Biochemist: The target is a bacterial pyridine nucleotide-disulphide oxidoreductase dimerisation domain-containing protein.

Target sequence: MFDLAIARTGLRDRDAVGFRPVTVASVADDHKANYPGAHPIHLRVTGDAQTGRLLGAQLVGHRESAVHKRVDVFATAIHHGMAVADVEDLDLSYTPPLGSPYDAVQVATHDWAQQHGT

Starting minibinder: QSLVDRIFDAGENDMIFTADDDDGRTYRIDLDFEDPEHDTFVIVADVDDITIPLRWDPNKSVTVKVFDEDGNELVDRTYRGEPSATVTVRLNQ

Folding the sequences together gives this model.
Amino acid sequence: MFDLAIARTGLRDRDAVGFRPVTVASVADDHKANYPGAHPIHLRVTGDAQTGRLLGAQLVGHRESAVHKRVDVFATAIHHGMAVADVEDLDLSYTPPLGSPYDAVQVATHDWAQQHGT
Amino acid sequence: QSLVDRIFDAGENDMIFTADDDDGRTYRIDLDFEDPEHDTFVIVADVDDITIPLRWDPNKSVTVKVFDEDGNELVDRTYRGEPSATVTVRLNQ
């Protein structure tokens, strides 16, 4: 069965005039794998390679994986001009059937920062 | 190329769906927000429907267009004066 949610906020590489955009792809489960029904979330995070600023994010996952709520974390961060590394450092909530201690948002921002951080 | 990769590689404002392997149908969705800073949206798809829930500044417009793979315009709607709408397109035609 084809049950998808697709969410986007901010800019992609082609939209990021005036920046040095770099996009990193990541995959993370929507919650801990030791609970039933975990689904992968695919993420693409775009950040400015010169400043580390978060420019955009795209998420594809199962319709039950709260992709729409996860994109709102990125949207809020973009609104406040946060760096990708600042998003990784957020104290996000943890509810094991619904999330993991290191959320998909933090996996993706970590992956970006590891490739393009200091 | 996976279905996920095709979704991510779609045009700037477009989302392209491939239904299932048997049907192989593609739809193009064009979202045009008058507010250039409105750039967050979600699209939900299952076997029966594409659903596009929208929220925007009611003092501005949003235009939604949906095309099938033959280029037929299934949806052409412009909203103004409302803060939200939901557009639904049935897939199995």

Structural biologist: All structures and binding outcomes here are computed, not measured.

Biochemist: With the starting binder as our template, how do you rate T40Y?

Structural biologist: Very harmful, by prediction. T40, in the binder's third strand, packs against and hydrogen-bonds to target T9. With tyrosine, no reliable bound arrangement emerges, so I can only infer that the ring is too bulky.

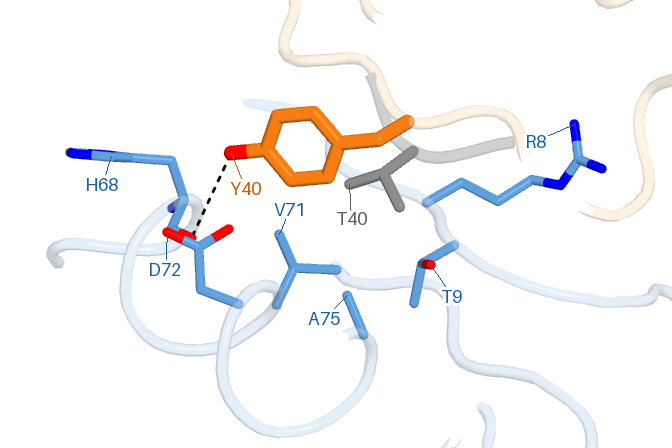
T40Y near target T9, H68 and V71, with the old side chain gray, the new one orange and target residues blue. In every panel, a dashed line is a polar contact in that particular model; the text counts only contacts that most of the models share.

Biochemist: Give me a call on D39N with V47S: keep, cut or indifferent?

Structural biologist: Keep; predicted binding improves, making this the template. Strand residue D39 only grazes the target, whereas neutral N39 hydrogen-bonds to target G10's backbone. In the binder's loop, serine gives up valine's packing against target F2. Neither substitution can be credited alone.

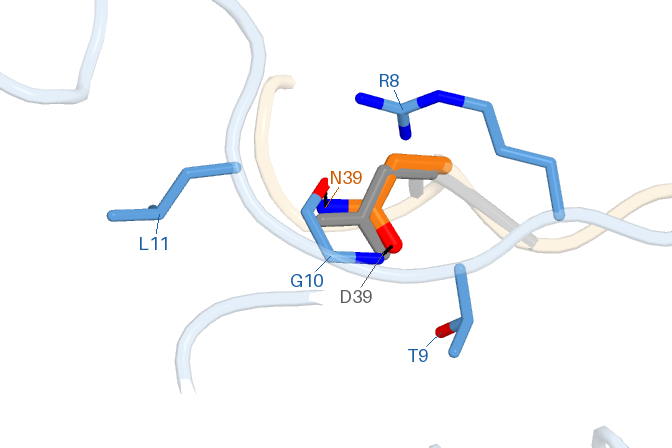
D39N beside target R8, T9, G10 and L11.

Biochemist: If F33V is the only difference from the template, does binding stay the same?

Structural biologist: No, it is predicted to decrease. This second-strand position loses its backbone hydrogen bond to target R12, and binder D5 and D32 lose salt bridges. Valine has the same backbone groups, so the effect is probably indirect.

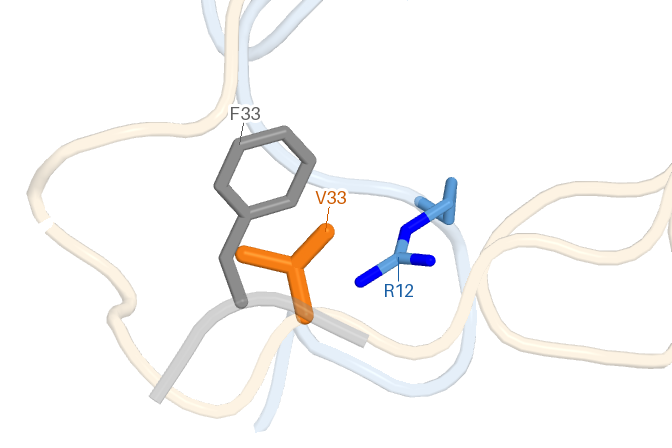
F33V beside target R12.

Biochemist: Which binds more tightly, the D32P design or the template?

Structural biologist: The template, by a wide predicted margin. Binder D32 pairs with target R12 and R14, while the proline design yields no trustworthy complex. Proline removes both the charge and the backbone NH, and may distort the second strand.

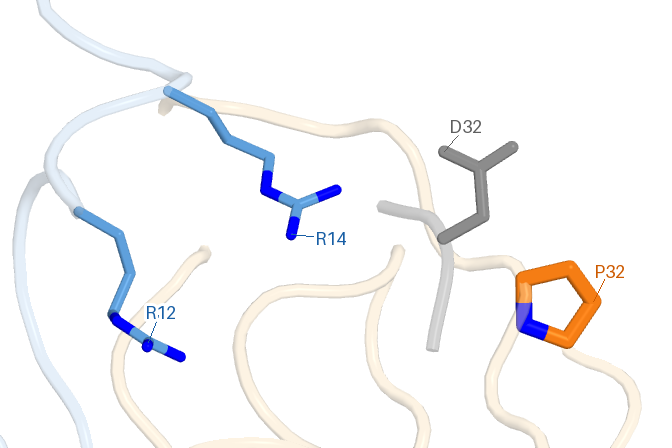
D32P beside target R12 and R14.

Biochemist: Rate F17Y, D35H and I43V together.

Structural biologist: Strongly harmful to modelled binding. Binder position 17, in the first strand, stops packing against target I6, perhaps because a hydroxyl suits that hydrophobic spot poorly. Binder V43 retains the backbone bond to I6, and loop position 35 makes no lasting contact either way. The blame cannot be apportioned.

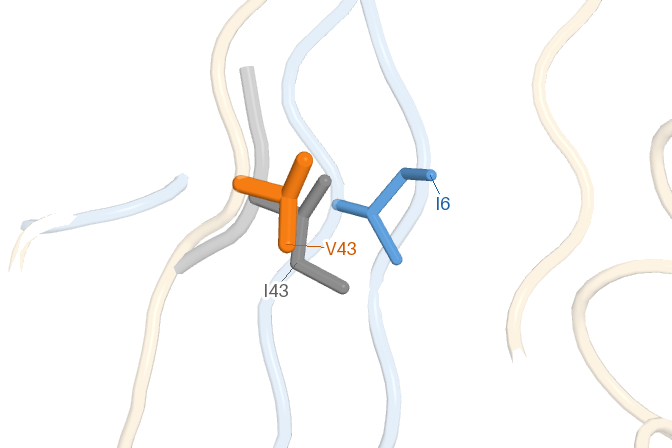
I43V beside target I6.

Biochemist: Keep or cut N13L, D35K and F41A?

Structural biologist: Indifferent; predicted binding is about flat, so the template stays. The binder's new loop leucine nestles against target L11, R12, D13 and T46, while its K35 stays unengaged. Binder A41 keeps the backbone bond to target R8 but loses the ring's packing. Gains and losses may cancel.

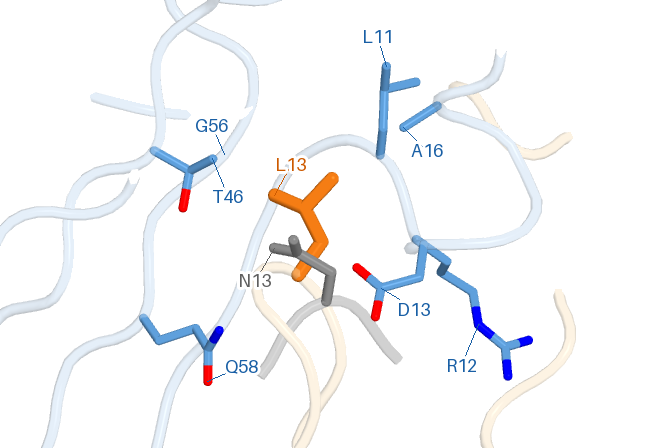
N13L among target L11, R12, D13 and T46.

Biochemist: Does D22S alone leave binding unchanged?

Structural biologist: No, computed binding falls. The loop aspartate merely brushes target M1, and serine has no stable partner. Binder D32 also loses its bridge to target R12, but the local contacts explain little.

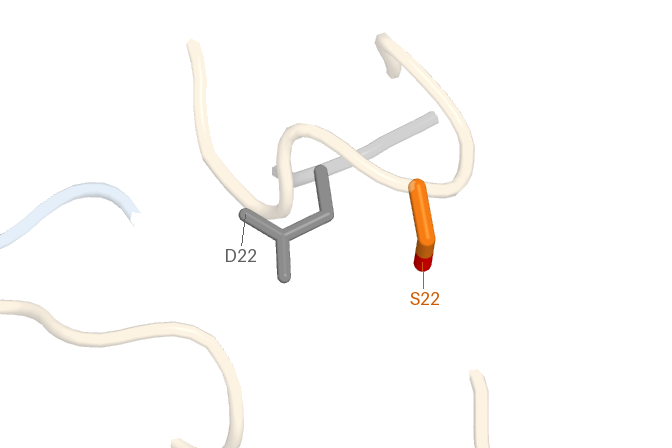
D22S, with the old binder overlaid on the new pose and no target residue close enough to draw.

Biochemist: Compare D35Q with the template: which binds better?

Structural biologist: The template is expected to. Neither loop side chain holds onto the target, so the cause is unclear. Elsewhere, binder D32 and N39 lose their links to target R12 and G10, though other contacts form.

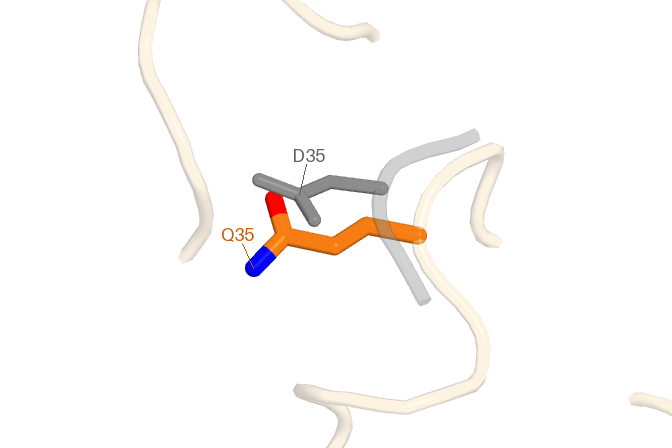
D35Q, with no target residue near enough to show.

Biochemist: How do you rate I43Y with S47L?

Structural biologist: Very damaging, in the prediction. Binder Y43 keeps the backbone bond to target I6 and adds packing there, while L47 lies against target M1 and F2. Binder D5 loses its bridge to target R44, but new contacts appear elsewhere, leaving the drop largely unexplained.

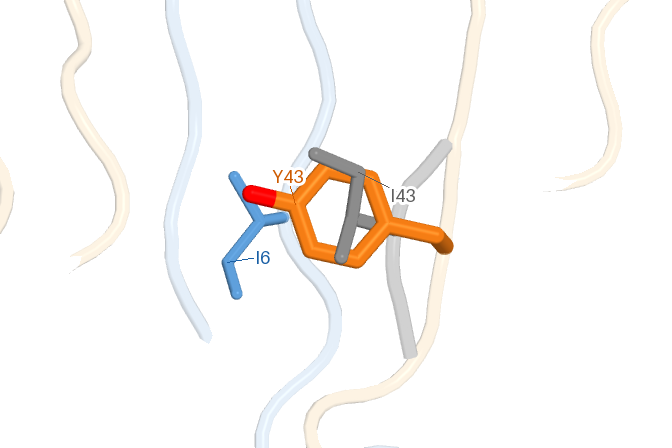
I43Y beside target I6.

Biochemist: What is your call on F41L?

Structural biologist: Cut; modelled binding worsens. Leucine preserves the backbone bond and packing with target R8, but binder D32 and D46 lose salt bridges to target R12 and R63. A flat ring may fit along arginine better than a branched chain does.

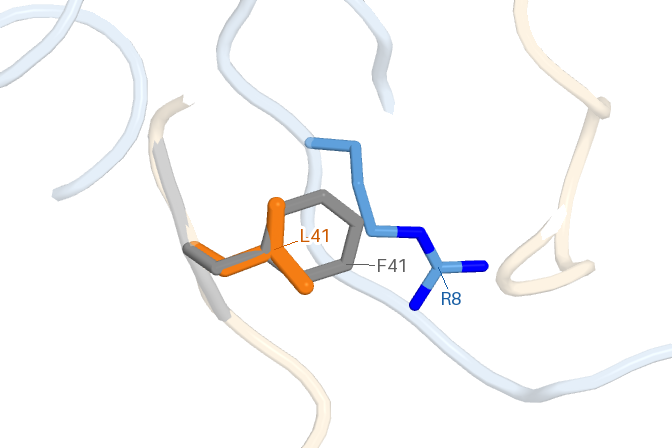
F41L beside target R8.

Biochemist: With only G11L changed, is binding the same?

Structural biologist: No, predicted binding rises greatly, and this becomes the template. Glycine in the binder's helix hardly reaches target Q58; leucine packs against target I6, R8 and Q58. It probably fills a gap with nonpolar surface and may steady the helix. The gain comes despite lost polar contacts at binder D32, N39 and A45.

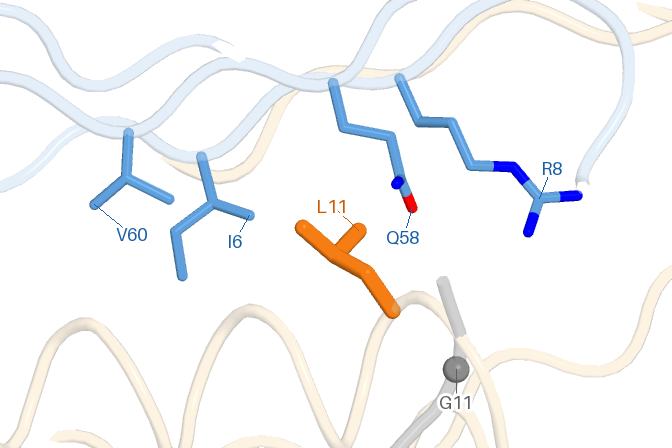
G11L among target I6, R8, Q58 and V60.

Biochemist: Which is tighter, the template or a design with L3V, I7L and A19L?

Structural biologist: The new design, by prediction, so all three carry forward. In the helix, V3 gives up contact with target L4, while L7 still covers target I6 and V60. Binder position 19 shifts from target M1 to F2, a good hydrophobic partner for leucine, and binder A45 regains its backbone bond to target L4. Individual contributions are unresolved.

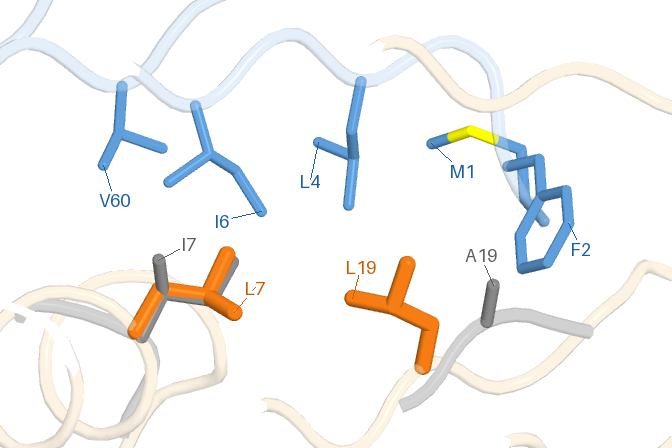
I7L and A19L with target M1, F2, L4, I6 and V60.

Biochemist: Rate the combination of D20S, D22K and F41L.

Structural biologist: Harmful, according to the prediction. Binder D22 now hydrogen-bonds to the backbone of target M1, and lysine loses that contact. Binder position 20 stays peripheral, and L41 still engages target R8. F41L is unfavorable alone in an earlier template, so it may contribute.

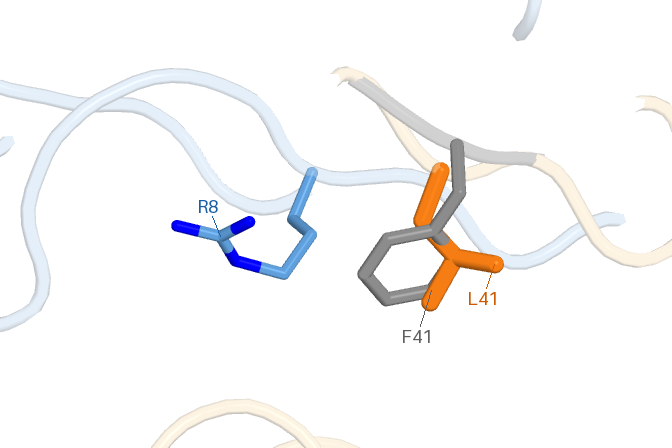
F41L next to target R8.

Biochemist: P36A: keep, cut or indifferent?

Structural biologist: Indifferent; computed binding hardly moves, and the template keeps proline. This loop residue rests against target D15, which alanine only skims, suggesting that the contact is worth little.

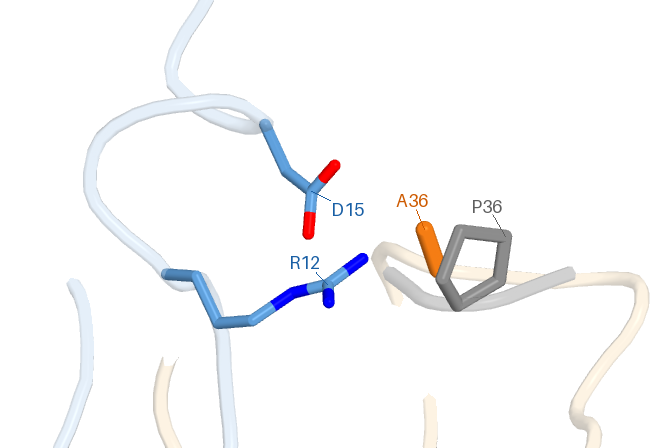
P36A near target R12 and D15.

Biochemist: If E12K is the sole change, does binding hold steady?

Structural biologist: No, it is predicted to drop sharply. Helix residue E12 forms a salt bridge with target R44, while lysine pairs with target D13 instead. The new pair apparently cannot replace an acid facing that arginine.

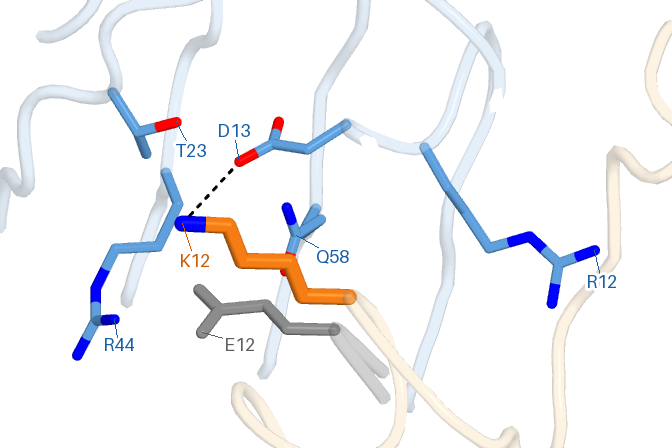
E12K among target R12, D13, R44 and Q58.

Biochemist: Compare F8Y plus D46W with the template: which holds more tightly?

Structural biologist: The template, as modelled. Binder F8 sits against target H42, L43, R44, Q58 and V60. Tyrosine adds hydrogen bonds to the target backbone at H42 and L43, which may not repay stripping water from its hydroxyl. Binder W46 touches target R63 without the salt bridge. Either substitution could be responsible.

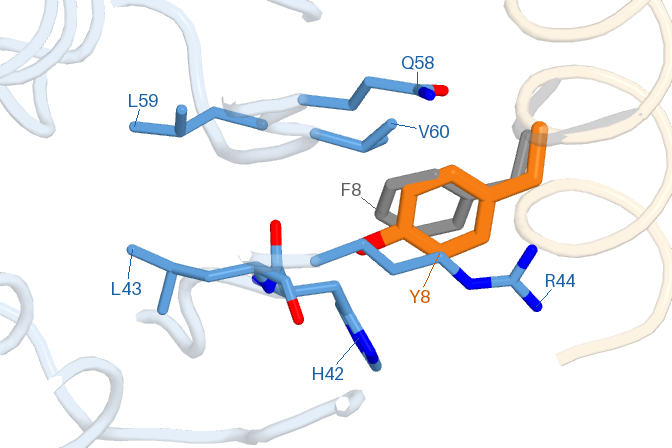
F8Y among target H42, L43, R44, Q58 and V60.

Biochemist: How do L11V, D20N and L91Q rate together?

Structural biologist: Harmful to expected binding. The shorter binder V11 no longer reaches target I6, and polar Q91 largely withdraws from target F2, although binder N20 gains a backbone bond to F2. Lost hydrophobic packing at either site is a plausible cause.

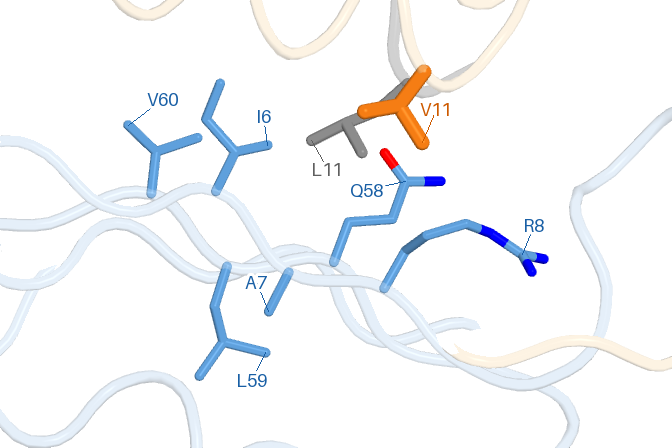
L11V near target I6, R8 and Q58.

Biochemist: And your call on D46Q?

Structural biologist: Indifferent; predicted binding is about level, so aspartate stays. Glutamine still lies against target R63 and trades the salt bridge for a hydrogen bond, suggesting that this strand position does not require a charge.

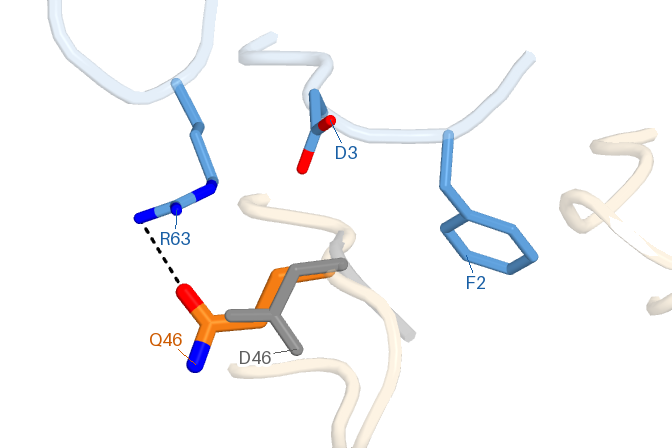
D46Q near target F2, D3 and R63.

Biochemist: Which design is best overall?

Structural biologist: The one carrying L3V, I7L, G11L, A19L, D39N and V47S. It is predicted to bind far better than the start, with a confidently modelled interface.

Final sequence: QSVVDRLFDALENDMIFTLDDDDGRTYRIDLDFEDPEHNTFVIVADSDDITIPLRWDPNKSVTVKVFDEDGNELVDRTYRGEPSATVTVRLNQ

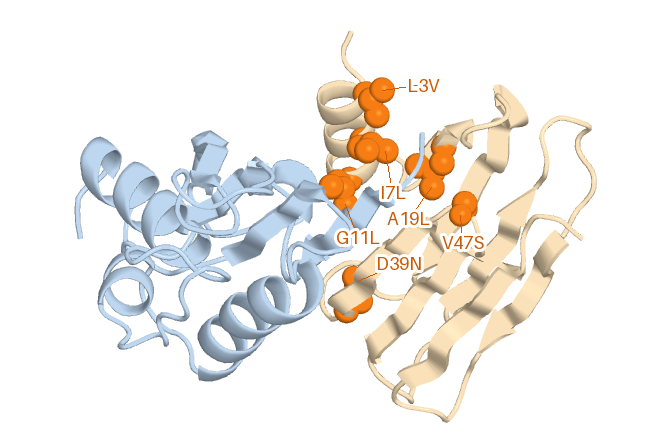
The final complex, with the target pale blue, the binder pale orange and side chains that differ from the start as orange spheres.

Biochemist: What does this target want from a binder?

Structural biologist: The predictions favor a strand paired to the target's own, with a helix alongside. Binder F41, I43 and A45 make backbone bonds to the target from R8 to D3. That strand does best with small, polar T40 and prefers phenylalanine to leucine at 41, while position 46 accepts aspartate or glutamine.

On the binder's helix, hydrophobic L7, F8 and L11 cover the target patch around I6, Q58 and V60, with leucine at 11 the clearest single gain. Acidic E12 complements target R44, and binder L19, Y27, I50 and L91 surround target F2.

The predictions argue most clearly against tyrosine at binder position 40, proline at 32 and lysine at 12. They also disfavor F33V, D22S and D35Q, and both designs that replace I43 fare badly, though neither isolates that change.